# Binding the C-terminal domain of a Bacteroidota RNA polymerase alpha subunit

A methionine at the start of a target helix lay in the middle of this site, with several binder side chains gathered around it. The target was an RNA polymerase alpha subunit C-terminal domain-containing protein from Bacteroidota, and the design was an 89-residue helical minibinder.

Target sequence: MIMNKQAQTHPIATLETTVEFREACRKHGFETFEELLEIQSEDLTGKYCFSMHNLMEFVEIARKLGLEDEIKEGDWW

Starting binder: SFEIVRKFRRRVKKAKSFSEIVDAAEDLLEELRKELEKYSVDDLEEIHEEVFDILKSHGLDPKDKKVRIFMKNLSFFLKKLIEEKKAQQ

Predicted starting complex, target first:
């Protein structure tokens, strides 16, 4: 059995999101929310061109899913 | 004080939601990027400091992870503009 991936996988297509968030994810081929969780938040807005609104929605979705503690915060402050 | 900072202060003070503060920050960054030649490294460092003083005075609580991530992200982009300016001279 390949790891308990059902407990750790949330397809973005199944989530309540704005159109803008879904488009930002589609542009870079992100299919699961867990893929975003592996990326430092500053890279989402920098490298992957998420708006700050997209980033705030990402945090809210993580919060609703109980995954907020999994978000990789940058070292910058 | 810089006009761009006075605008940001007014928008944050008038904001009725966190979303409006995010709008103000995005507009600040866009305006700075568009007019980067106008500002020295020292100017940008002062702007960074003043922007964060404004956010702290507004009572944003960085113990809230959403607020913390927002503030870290804003600081990251302001620092990138400073580094871009340094690379020009």
């Amino acid at each position: 059995m390949i790891m308990n991936k059902q407990a750790q996988t949330h397809p973005i297509a199944t989530l309540e999101t704005t159109v803008e968030f879904r488009e930002a994810c589609r542009k870079h081929g992100f299919e699961t929310f867990e893929e975003l969780l592996e990326i430092q938040s500053e890279d989402l807005t920098g490298k992957y061109c998420f708006s700050m609104h997209n980033l705030m929605e990402f945090v809210e979705i993580a919060r609703k899913l109980g995954l907020e503690d999994e978000i990789k915060e940058g070292d910058w402050w | 004080s810089f006009e761009i900072v006075r605008k940001f202060r007014r928008r944050v003070k008038k904001a009725k939601s966190f979303s409006e503060i995010v709008d103000a920050a995005e507009d600040l960054l866009e305006e700075l990027r568009k007019e980067l030649e106008k500002y020295s490294v020292d100017d940008l460092e002062e702007i960074h400091e003043e922007v964060f003083d404004i956010l702290k005075s507004h009572g944003l609580d960085p113990k809230d992870k959403k607020v913390r991530i927002f503030m870290k992200n804003l600081s990251f982009f302001l620092k990138k503009l400073i580094e871009e300016k340094k690379a020009q001279q």

All structures and effects were computed, so prediction rather than experiment decided each outcome. Each mutant was made from, and compared with, the best design up to that point, called the working design.

## The second helix at target Met52 and His53

The V22M mutant was expected to be a much weaker binder. The binder's Val22 had rested against target Met52 and His53, whereas methionine lay against target Met56 instead. The short, branched side chain probably fitted a space that the longer one could not use.

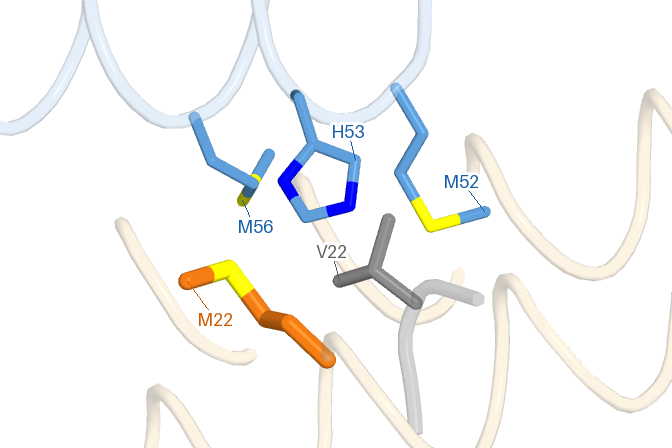
V22M with target Met52, His53 and Met56; close-ups show the old side chain in gray, the new one in orange and target residues in blue. Only one of the repeated predictions is pictured each time, with dashes for its possible hydrogen bonds; the discussion ignores those that don't recur across predictions.

For D23S the predicted effect was positive, and this became the working design. Aspartate and serine both hydrogen-bonded to target His53, so the contacts alone did not explain the gain. A small, neutral hydroxyl may make that bond at a lower cost in shed water than a carboxylate.

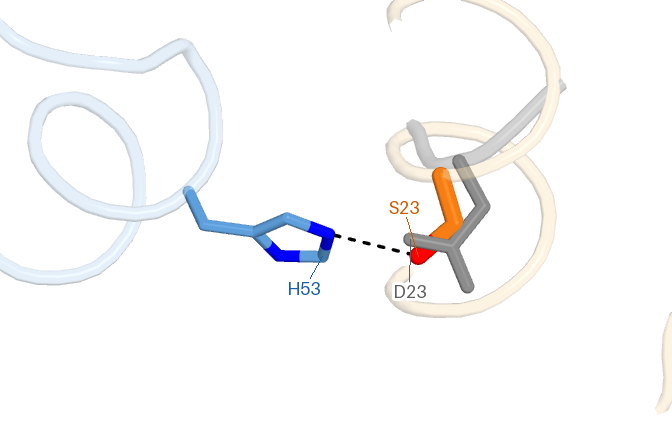
D23S beside target His53.

Changing the same position again, S23A had a strongly negative predicted effect. Alanine could not hydrogen-bond through its side chain and only grazed target His53. The binder's Ser19 and Glu26 picked up bonds to the histidine, apparently without compensating. Small size alone did not seem to suffice here.

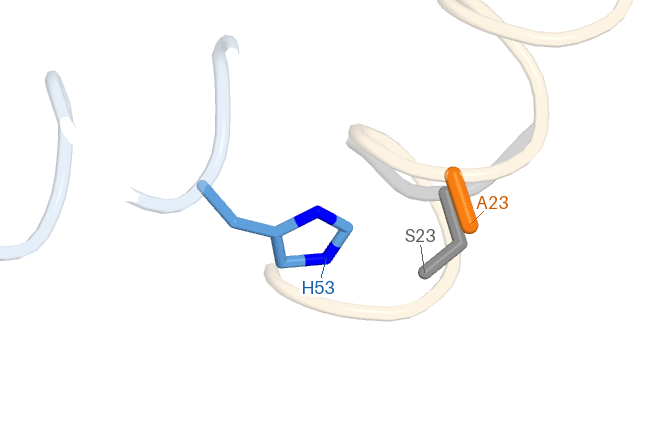
S23A beside target His53.

## The fourth helix, from the hydrophobic patch to the tryptophans

I69Y was expected to weaken binding greatly. The binder's Ile69 had nestled among target Leu55, Val59, Ile71 and Glu73. Tyrosine added a hydrogen bond to that glutamate but lost the leucine, and the binder's Lys72 lost its bond to the backbone of target Gly74. The ring probably fitted this largely aliphatic pocket poorly.

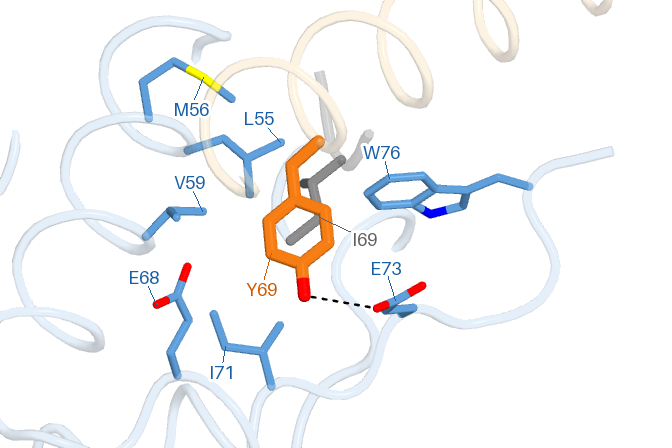
I69Y among target Leu55, Met56, Val59, Glu68, Ile71, Glu73 and Trp76.

Predicted binding also fell sharply with F70A. The binder's Phe70 had spanned target Met52 and Met56, and alanine reached only the latter. Binder Leu29 and Leu74 lost touch with Met52 too, although Ala25 gained it. The ring, a good partner for methionine sulfur, appeared to organize the surrounding packing.

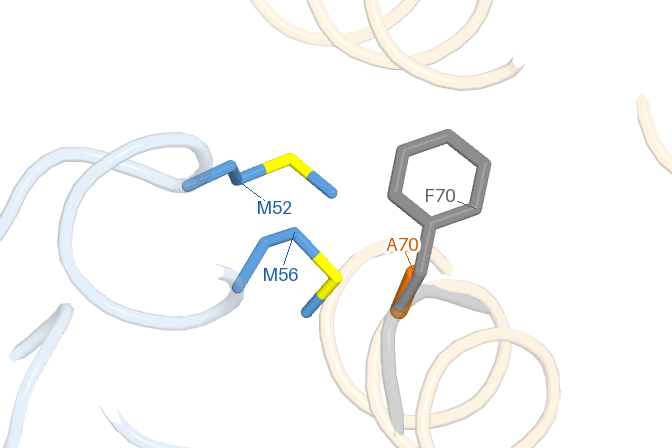
F70A with target Met52 and Met56.

The S75A mutant was expected to be a stronger binder and was carried forward alongside D23S. Serine had hardly met target Trp77, while alanine settled against it. Binder Arg68 and Lys72 gained contact with target Trp76 and Asp75, respectively, and binder Lys65 formed a salt bridge with target Asp69. A methyl group plausibly suited the indole better than a hydroxyl, and alanine also favors helices.

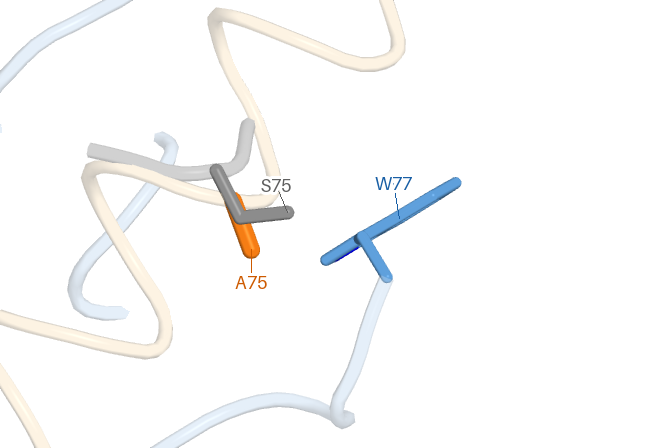
S75A beside target Trp77.

## Polar contacts and packing around target Met52 and Thr45

Back on the binder's second helix, the predicted effect of E26D was negative. Glutamate had both leaned on target Met52 and hydrogen-bonded to its backbone. Aspartate kept the packing but not the bond, presumably because it was one methylene too short.

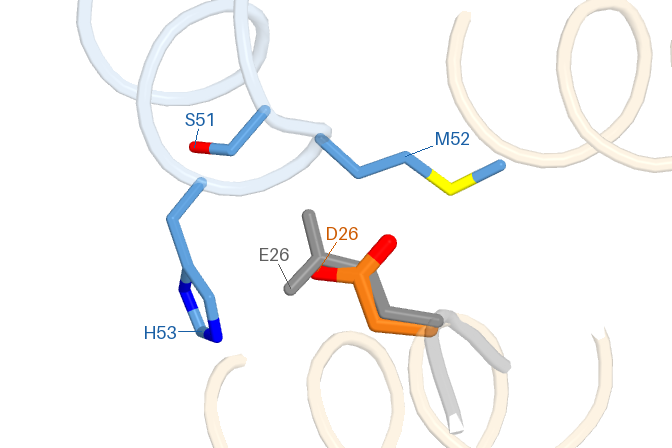
E26D with target Ser51, Met52 and His53.

N73S was expected to give a far weaker binder. Asn73, on the binder's fourth helix, had hydrogen-bonded to target Thr45 and packed against both it and Leu55. Serine made none of these contacts, touching target Met52 and Trp76 instead. Although polar, it probably lacked the amide's reach.

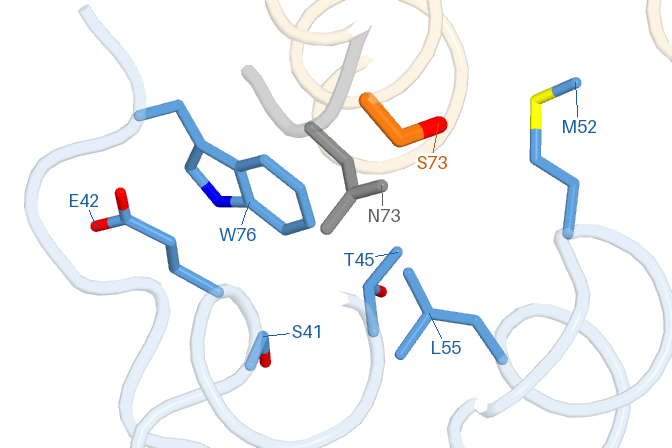
N73S among target Ser41, Glu42, Thr45, Met52, Leu55 and Trp76.

With F76D, expected affinity declined. The binder's Phe76 had lain against target Glu42 and Trp77. Aspartate gave up that packing and put a negative charge near Glu42, while binder Lys72 lost its links to target Glu73 and Gly74. Lost surface and repulsion may both have contributed.

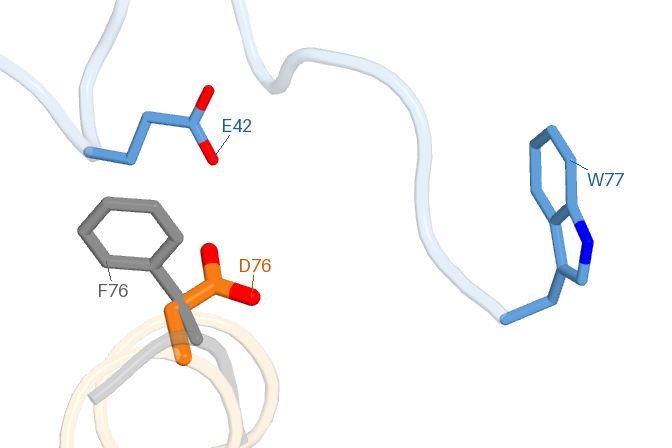
F76D with target Glu42 and Trp77.

L74M had a negative predicted effect. The binder's leucine and its replacement both touched target Met52, so the direct contact offered little explanation. Farther away, binder Met71 lost target Trp76 and binder Lys72 lost target Asp75, suggesting a small shift of the helix.

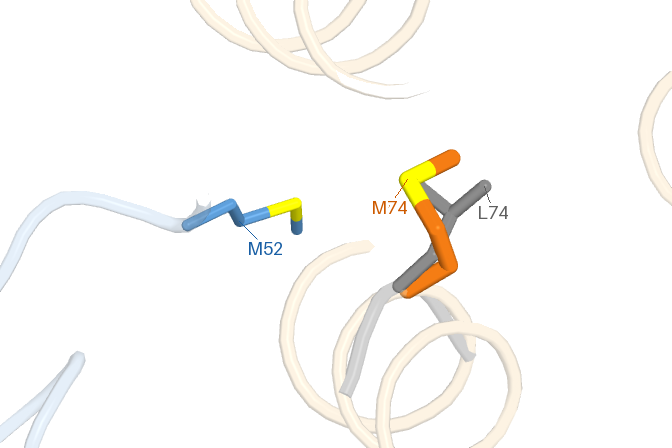
L74M beside target Met52.

An aromatic ring at the same position, L74F, was likewise expected to bind more weakly. Contact with target Met52 again survived, while binder Arg68 came away from target Trp76. Since both replacements were hydrophobic, leucine's particular shape may have mattered, though the contacts did not establish this.

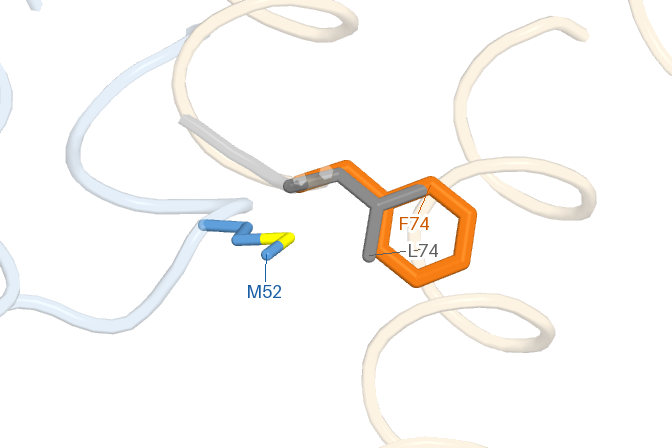
L74F beside target Met52.

The predicted effect of N73A was large and negative. Like serine, alanine touched target Met52 and Trp76 in place of Thr45 and Leu55. Binder Ser23 also lost its bond to target His53. Together, the two replacements suggested that asparagine's length and hydrogen bond helped seat the binder.

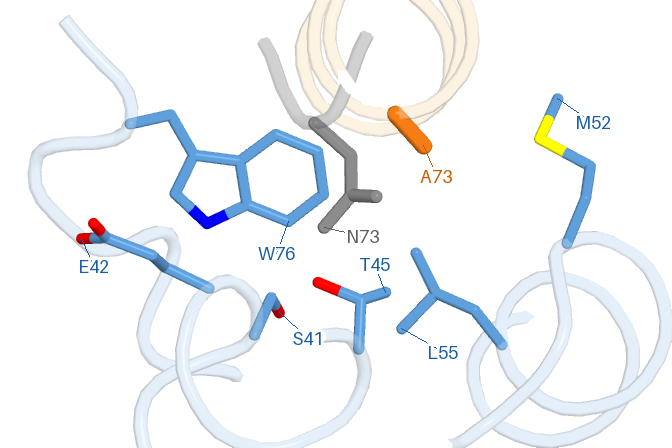
N73A among target Ser41, Glu42, Thr45, Met52, Leu55 and Trp76.

## The acidic tail and the neighboring hydrophobic surface

K72E was expected to be a weaker binder. The binder's Lys72 had formed a salt bridge with target Glu73, bonded to the Gly74 backbone and lain along Asp75 and Trp76. Glutamate kept a backbone bond but replaced the salt bridge with a negative charge close to target Glu42 and Glu73, a likely source of repulsion.

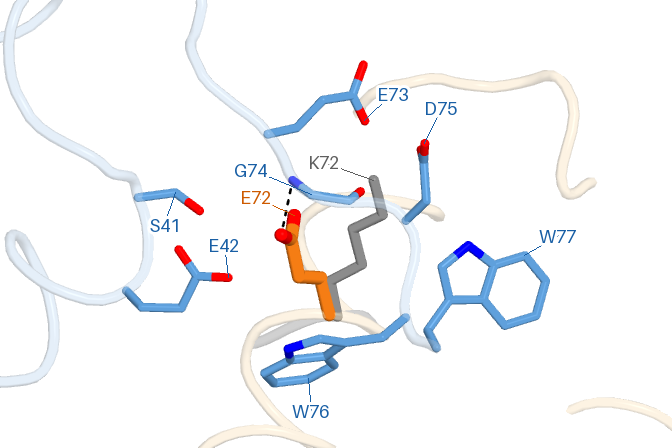
K72E among target Ser41, Glu42, Glu73, Gly74, Asp75, Trp76 and Trp77.

I69Y, repeated now that the working design included S75A, again had a strongly negative predicted effect. As before, the binder's tyrosine hydrogen-bonded to target Glu73 and lost Leu55. The same trade in both backgrounds supported the idea that filling the pocket mattered more than adding a polar bond.

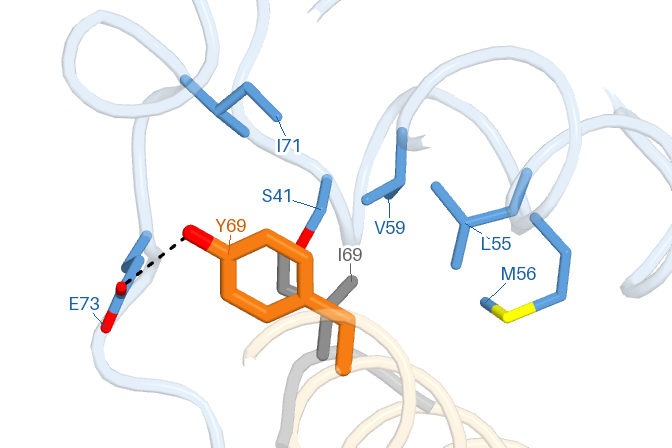
I69Y among target Ser41, Leu55, Met56, Val59, Ile71 and Glu73.

A25G left predicted binding essentially unchanged and was not kept. The binder's Ala25 had only brushed target Met52, and glycine made no consistent contact. That methyl group seemed to contribute little to the interface.

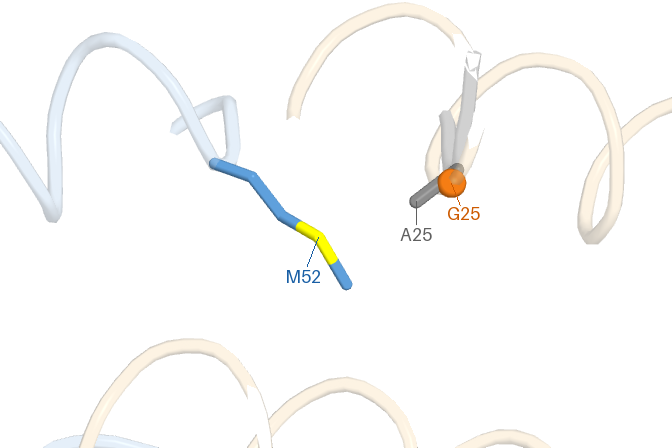
A25G near target Met52.

For K72Y, the predicted effect was negative. The binder's tyrosine stayed against target Asp75 and Trp76 and hydrogen-bonded to Glu42, but lost both the Glu73 salt bridge and the Gly74 backbone bond. Neutral and acidic replacements had thus both fallen short, suggesting that lysine's positive charge was useful here.

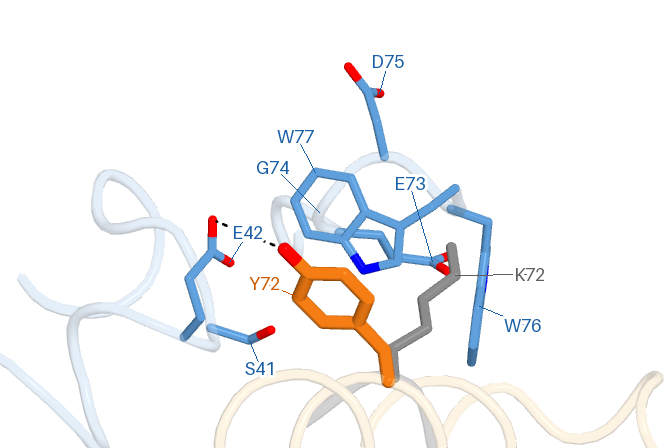
K72Y among target Ser41, Glu42, Glu73, Gly74, Asp75, Trp76 and Trp77.

## The resulting interface

The best design overall carried D23S/S75A. It was expected to be a stronger binder than the starting design, and its interface was predicted with confidence.

Final binder: SFEIVRKFRRRVKKAKSFSEIVSAAEDLLEELRKELEKYSVDDLEEIHEEVFDILKSHGLDPKDKKVRIFMKNLAFFLKKLIEEKKAQQ

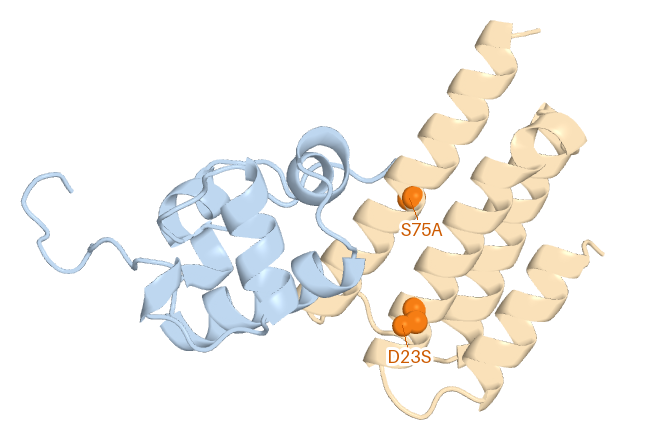
The whole final complex, with the target in pale blue, the binder in pale orange and the side chains changed by D23S/S75A as orange spheres.

The predictions favored closely fitted hydrophobic side chains at the center: binder Val22, Phe70 and Leu74 around target Met52, and Ile69 among target Leu55, Val59 and Ile71. Beside target Trp77 they preferred a small nonpolar residue, Ala75, and an aromatic one, Phe76. Binder position 25 tolerated losing its side chain.

They also favored polar groups of the right reach: binder Ser23 for target His53, Glu26 for the target Met52 backbone, and Asn73 for target Thr45. Facing the target's acidic tail, they preferred a positive charge at binder position 72. Binder Lys65, Lys66 and Arg68 also formed modelled salt bridges, but were never varied.

The changes to avoid, on these predictions, were longer or bulkier side chains at binder positions 22, 69 and 74, shorter ones at 26, 70 and 73, loss of the hydrogen-bonding group at 23, and acidic residues at 72 or 76, close to the target's glutamates.